Scientist: The target is a glutaredoxin domain-containing protein from Sporosarcina globispora, with this sequence: MKMYTKTVCPKCMVAKSFFDNNDILYEAINLDQNESARDELVSKGFMAAPIVEFEGKYYTNMNEFQELVDQLS

The starting design is an 87-residue minibinder: GGDEDEDEDEIERLWREIKKLLEELAEIAKKQGNERLEDFVKRFLEKTERIARNADDPDRREEVIEWLKEAVEALKELLEALKKKKR

The two are predicted to dock like this:
Amino acid sequence: MKMYTKTVCPKCMVAKSFFDNNDILYEAINLDQNESARDELVSKGFMAAPIVEFEGKYYTNMNEFQELVDQLS
Amino acid sequence: GGDEDEDEDEIERLWREIKKLLEELAEIAKKQGNERLEDFVKRFLEKTERIARNADDPDRREEVIEWLKEAVEALKELLEALKKKKR
Repeated sequence: MKMYTKTVCPKCMVAKSFFDNNDILYEAINLDQNESARDELVSKGFMAAPIVEFEGKYYTNMNEFQELVDQLS
Repeated sequence: GGDEDEDEDEIERLWREIKKLLEELAEIAKKQGNERLEDFVKRFLEKTERIARNADDPDRREEVIEWLKEAVEALKELLEALKKKKR
């Protein structure tokens, strides 16, 4: 599971806490430090962090993150 | 003086809302024995205080307001998610 983040991102702070609290492991990729990853996500229509990628699917809000945690727990 | 210390200031209003949301989250964390969530609440509060201080610079006021608005949204979503599990 990958989480795409930005350096100045309160929603990213919350998402990280949410997954950490549910003992879900993820790789955090900071889009401000990885232009290749940023460009790829923009080409797919994603503009705002955080974005979670798991098994080729993308999740972008807390309700979707909760559903993902429920499936993995 | 002091009329600018009223609740009309958008940054003060947002900061108060964030504090209230963090207090609700801290209460949930204590009831659940969730130390990670308690630590998150403390870190988020400290970050918010540092962000709010940047508003003293007029060039940074709009970015501070934007950050605080996003923070309120994110904390509300987290709180709602935690409450739904407690049905």

Where do they meet?

Colleague: The binder's second and third helices lie against a mostly helical patch of the target, including Pro10, Met13, Val14, Ser17, Phe18 and Met62. Target Lys11 and Asp23 form salt bridges with binder Glu73 and Arg36, respectively. These structures and all effects on binding are model predictions, with nothing measured.

Scientist: What happens on changing binder phenylalanine 40 to tyrosine?

Colleague: Predicted binding is greatly reduced. Phe40, on the second helix, rests against target Met13, Val14 and Ser17, whereas the variant cannot be placed reliably. The added hydroxyl may be hard to accommodate on that largely nonpolar surface.

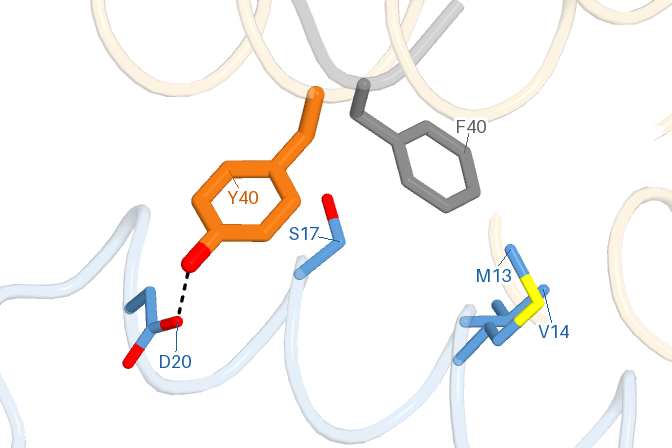
Phenylalanine 40 to tyrosine, with the old side chain gray, the new one orange, and target Met13, Val14 and Ser17 blue. Here and below, any dashes link polar atoms that lie close in one sampled model; the text goes by what most predictions agree on, which may be fewer bonds.

Scientist: And leucine 78 to tyrosine, on the third helix?

Colleague: The predicted effect is positive, and this becomes the current lead. Leucine touches target Val14 and Phe18. Tyrosine keeps both and also reaches target Ser17, with packing and a hydrogen bond. A ring of this size probably fills the space better.

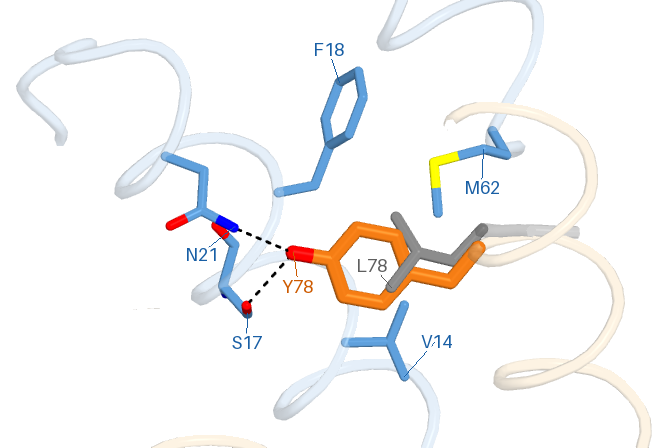
Leucine 78 to tyrosine, beside target Val14, Ser17 and Phe18.

Scientist: What about alanine 71 to lysine with alanine 74 to arginine?

Colleague: The modelled interaction gets much weaker. These third-helix alanines sit close to the target, Ala71 against its Pro10 and Ala74 against its Lys11 and Val14. The variant has no trustworthy docked arrangement. Crowding, or repulsion from target Lys11, is plausible, but neither change can be blamed alone.

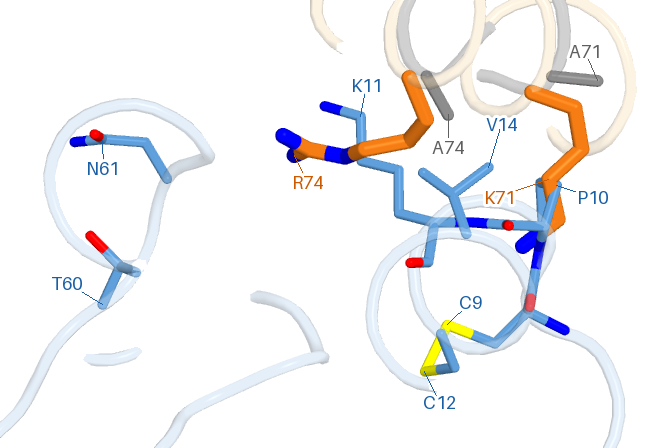
Alanine 71 to lysine and alanine 74 to arginine, overlaid on the earlier design's pose near target Pro10, Lys11 and Val14.

Scientist: How does leucine 37 to isoleucine fare with tyrosine 78 to phenylalanine?

Colleague: Predicted binding is essentially unchanged, so the current lead stays. On the second helix, Leu37 grazes target Ser17 and Asn21, while isoleucine settles against the latter. Binder Phe78 keeps the ring's packing but loses the hydrogen bond. The ring may therefore matter more than the hydroxyl, unless the isoleucine compensates.

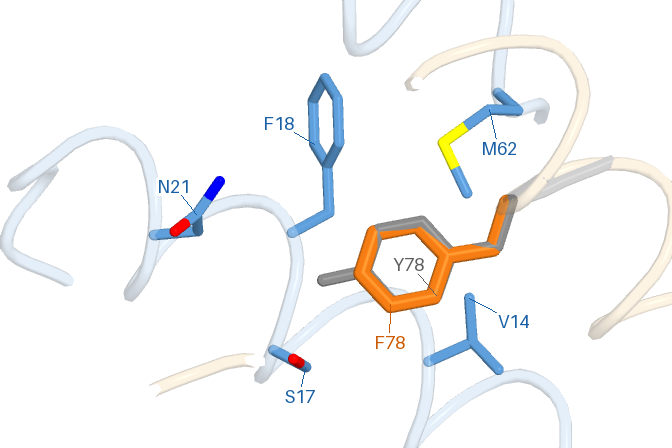
Tyrosine 78 to phenylalanine, with target Val14, Ser17 and Phe18.

Scientist: Take tryptophan 67 to isoleucine plus alanine 74 to aspartate.

Colleague: The predicted effect is negative. Trp67, on the third helix, covers target Val8 and Pro10; isoleucine reaches only the proline. Aspartate keeps alanine's neighbors but brings a charge beside nonpolar target Val14. Binder Glu70 also loses target Pro10, and binder Glu73 its salt bridge to target Lys11. Either change could be responsible.

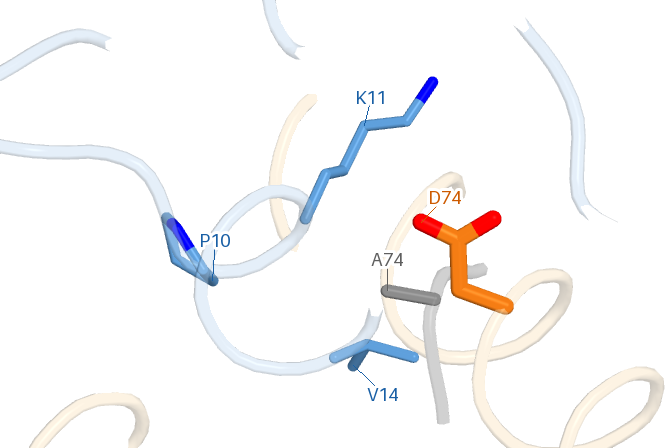
Alanine 74 to aspartate, near target Pro10, Lys11 and Val14.

Scientist: What follows from glutamate 70 to tryptophan and alanine 71 to leucine?

Colleague: Predicted binding is sharply reduced. Both original residues lie against target Pro10, and with the replacements the binder's placement becomes uncertain. There may be too little room around the proline for this much added bulk.

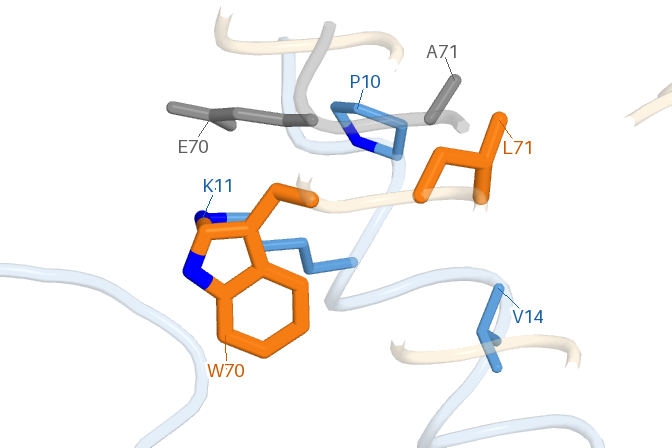
Glutamate 70 to tryptophan and alanine 71 to leucine, with target Pro10, Lys11 and Val14.

Scientist: And isoleucine 51 to glutamate with glutamate 70 to glutamine?

Colleague: The predicted effect is about neutral, and neither is kept. Ile51, on the second helix, has no consistent partner, and glutamate there only brushes target Val8. Binder residue 70 shifts from target Pro10 to Lys11, so its negative charge seems dispensable in this setting.

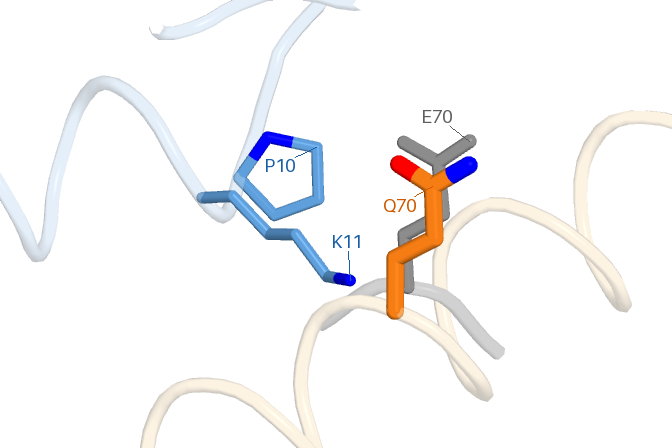
Glutamate 70 to glutamine, beside target Pro10 and Lys11.

Scientist: What about phenylalanine 40 to leucine with glutamate 77 to isoleucine?

Colleague: The modelled interaction gets far weaker. Leucine still meets target Met13 and Ser17 but loses Val14, while residue 77, on the third helix, touches target Met62 either way. Lost hydrophobic coverage at position 40 is a likely cause, though the pairing leaves that open.

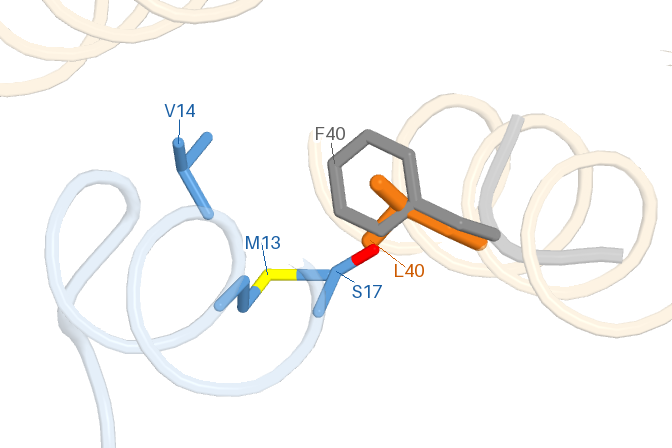
Phenylalanine 40 to leucine, with target Met13, Val14 and Ser17.

Scientist: And leucine 75 to alanine by itself?

Colleague: That leaves predicted binding about unchanged, and the current lead stands. This third-helix leucine only skims target Val14, and alanine makes no lasting contact, so there is apparently little to lose.

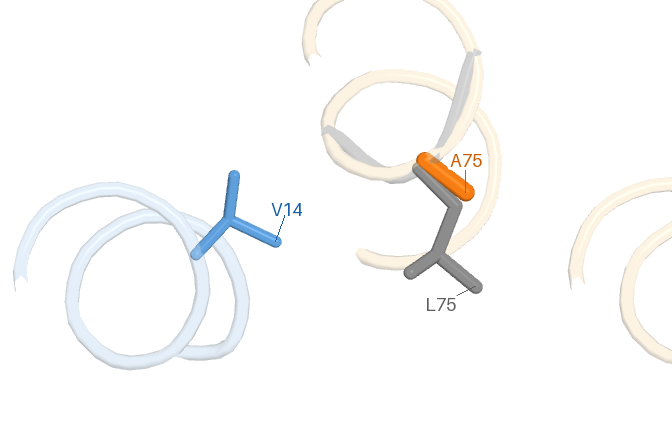
Leucine 75 to alanine, near target Val14.

Scientist: How about phenylalanine 44 to leucine and tyrosine 78 to methionine?

Colleague: The predicted effect is strongly negative. Phe44, on the second helix, covers target Pro10 and Met13, and binder Tyr78 covers target Val14, Ser17 and Phe18. The variant yields no dependable complex. Removing both rings plausibly costs broad packing surfaces, although their shares cannot be separated.

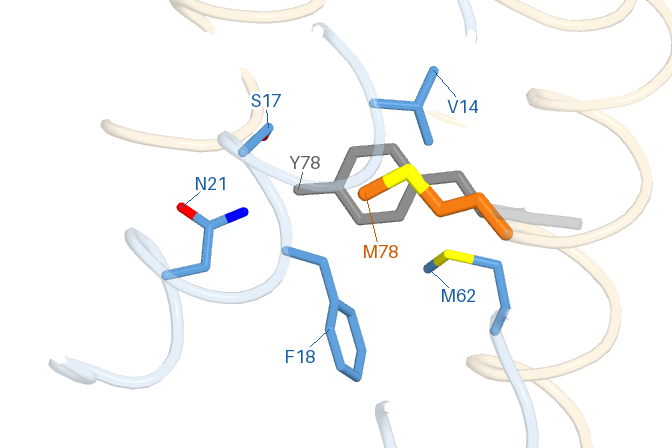
Tyrosine 78 to methionine, beside target Val14, Ser17 and Phe18.

Scientist: What does tryptophan 67 to asparagine do alongside lysine 85 to asparagine?

Colleague: The modelled interaction stays about as strong, and neither change is adopted. Binder Asn67 largely withdraws from target Val8 and Pro10, and binder Glu70 loses that proline, but binder Ile51 picks up the valine. Near the binder's end, residue 85 trades packing on target Gln66 and a salt bridge to target Asp70 for a hydrogen bond to that glutamine. Gains may offset losses.

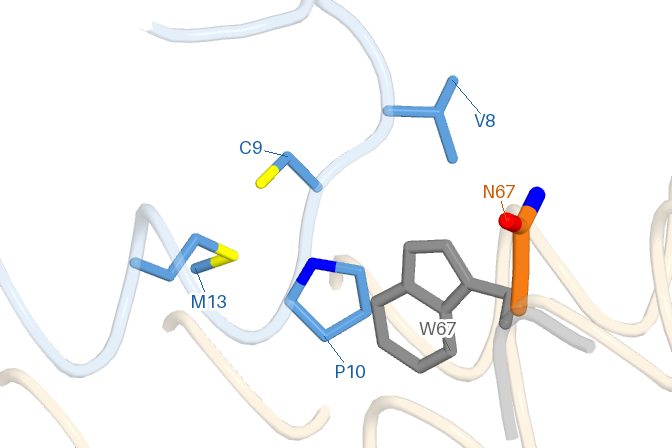
Tryptophan 67 to asparagine, near target Val8 and Pro10.

Scientist: And glutamate 77 to glutamine with tyrosine 78 to tryptophan?

Colleague: Predicted binding is reduced. Glutamine keeps target Met62. Tryptophan adds that methionine to tyrosine's packing partners but loses the hydrogen bond to target Ser17. Binder Phe44 and Glu70 also gain target Val14 and Lys11, respectively. With so much packing retained or added, the contacts do not readily explain the decline.

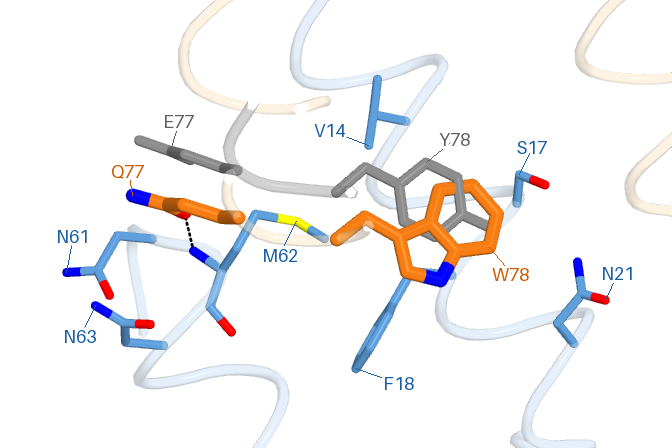
Glutamate 77 to glutamine and tyrosine 78 to tryptophan, with target Val14, Ser17, Phe18 and Met62.

Scientist: Consider phenylalanine 40 to tyrosine together with phenylalanine 44 to glycine.

Colleague: The modelled interaction gets much weaker. Tyrosine retains only target Ser17, losing Met13 and Val14, and glycine has no side chain to cover target Pro10 and Met13. Tyr40 is already very unfavorable alone, so this does not establish the glycine's cost.

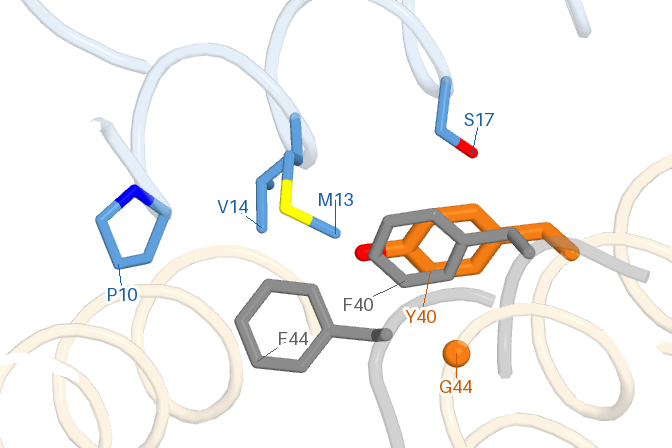
Phenylalanine 40 to tyrosine and phenylalanine 44 to glycine, beside target Pro10, Met13, Val14 and Ser17.

Scientist: What about glutamate 63 to arginine with tryptophan 67 to tyrosine?

Colleague: Predicted binding is improved, and both join Tyr78 in the current lead. Residue 63, on the third helix, has no stable target contact before or after, and tyrosine meets target Val8 and Pro10 as tryptophan does. The contacts do not reveal which change helps, or why.

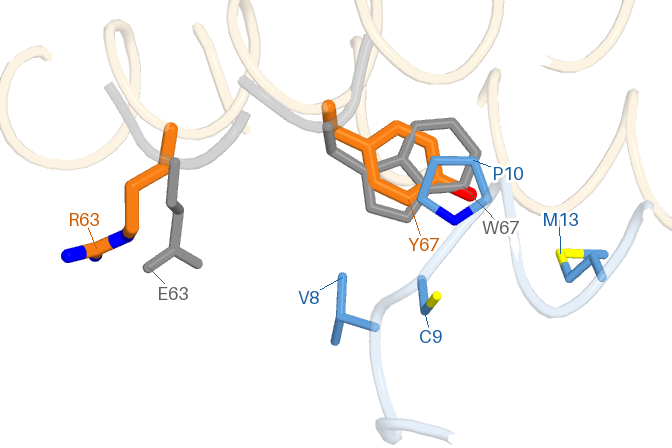
Glutamate 63 to arginine and tryptophan 67 to tyrosine, with target Val8 and Pro10.

Scientist: And tyrosine 67 to glutamine plus lysine 85 to glutamate?

Colleague: Here the predicted effect is negative. Glutamine only grazes target Val8 and Pro10, although binder Ile51 gains the valine. Binder residue 85 exchanges faint contacts with target Gln66 and Asp70 for one with target Asn22. Losing the ring's packing may hurt, as may placing a negative charge near that aspartate.

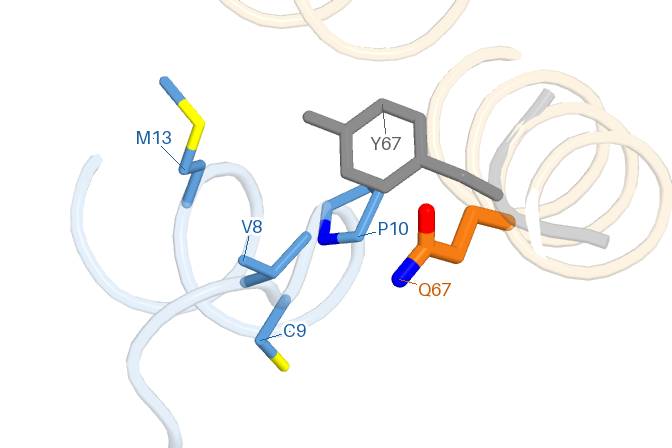
Tyrosine 67 to glutamine, near target Val8 and Pro10.

Scientist: How does glutamate 8 to leucine fare with alanine 74 to glycine?

Colleague: The modelled interaction gets stronger, so both enter the current lead. Binder residue 8, on the first helix, has no regular target partner in either form. Glycine touches target Lys11 and Val14 more lightly than alanine, while binder Glu70 gains a salt bridge to that lysine. Removing the methyl group might let the helix settle differently, but the leucine could also contribute indirectly.

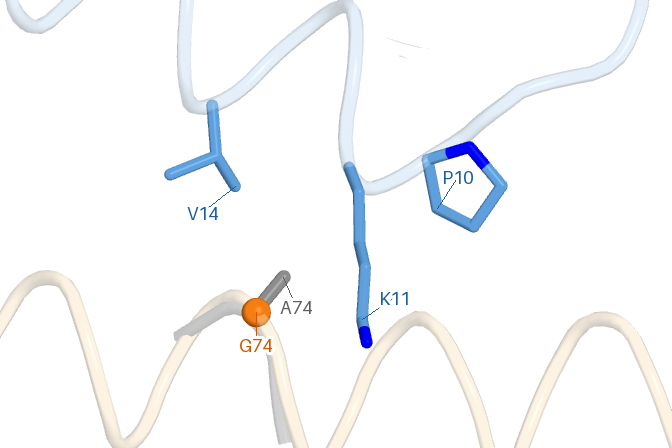
Alanine 74 to glycine, beside target Pro10, Lys11 and Val14.

Scientist: What happens with glutamate 70 to proline and lysine 84 to arginine?

Colleague: Predicted binding is roughly unchanged, and neither is carried forward. Proline gives up the salt bridge but lies against target Pro10 and Lys11, perhaps an even exchange. Residue 84, late in the third helix, only brushes target Asn63 either way.

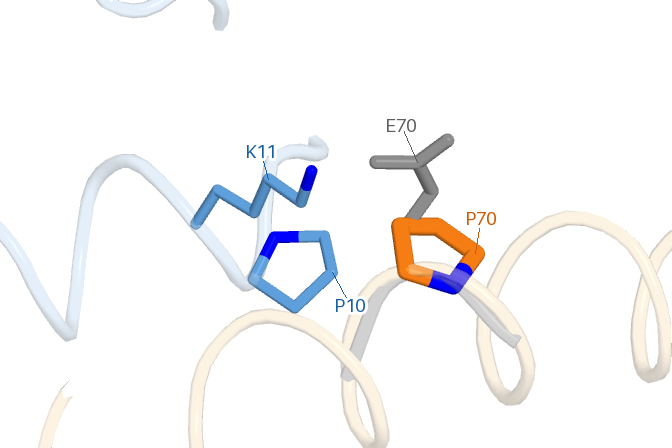
Glutamate 70 to proline, with target Pro10 and Lys11.

Scientist: Which design is best overall?

Colleague: The current lead, whose predicted binding is greatly improved over the start. It carries glutamate 8 to leucine, glutamate 63 to arginine, tryptophan 67 to tyrosine, alanine 74 to glycine and leucine 78 to tyrosine: GGDEDEDLDEIERLWREIKKLLEELAEIAKKQGNERLEDFVKRFLEKTERIARNADDPDRRERVIEYLKEAVEGLKEYLEALKKKKR

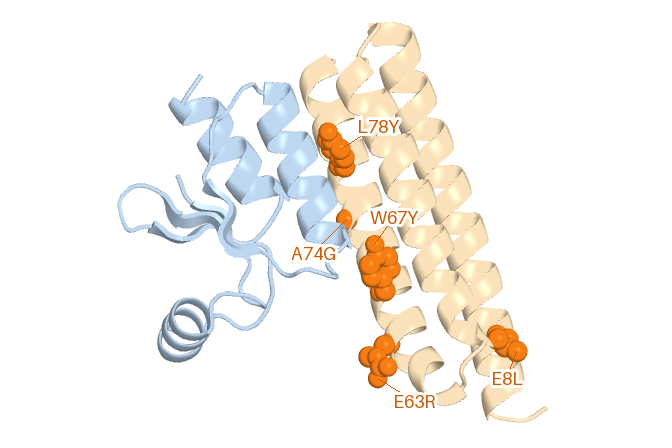
The final complex, with the target pale blue, the binder pale orange, and side chains that differ from the start as orange spheres.

Scientist: So what does this target want from a binder?

Colleague: The predictions favor aromatic rings over its largely nonpolar patch: binder Phe40 and Phe44 across target Pro10, Met13 and Val14, and tyrosine, or possibly phenylalanine, at 78 against target Val14, Ser17 and Phe18. In the final design, Tyr78 hydrogen-bonds to target Ser17 and Asn21. Tyrosine at 67 appears to suit target Val8 and Pro10, though a ring there is not always needed.

They also favor small residues at binder positions 71 and 74. Around that core, binder Glu70 and Glu73 pair with target Lys11, binder Arg36 pairs with target Asp23, and binder Glu77 and Ala81 rest on target Met62. Binder positions 70 and 75 tolerate some variation.

The clearest thing to avoid is tyrosine at 40. Paired changes also argue, less directly, against removing the rings at 40, 44 or 78, using tryptophan at 78, and putting bulky or charged side chains at 71 and 74.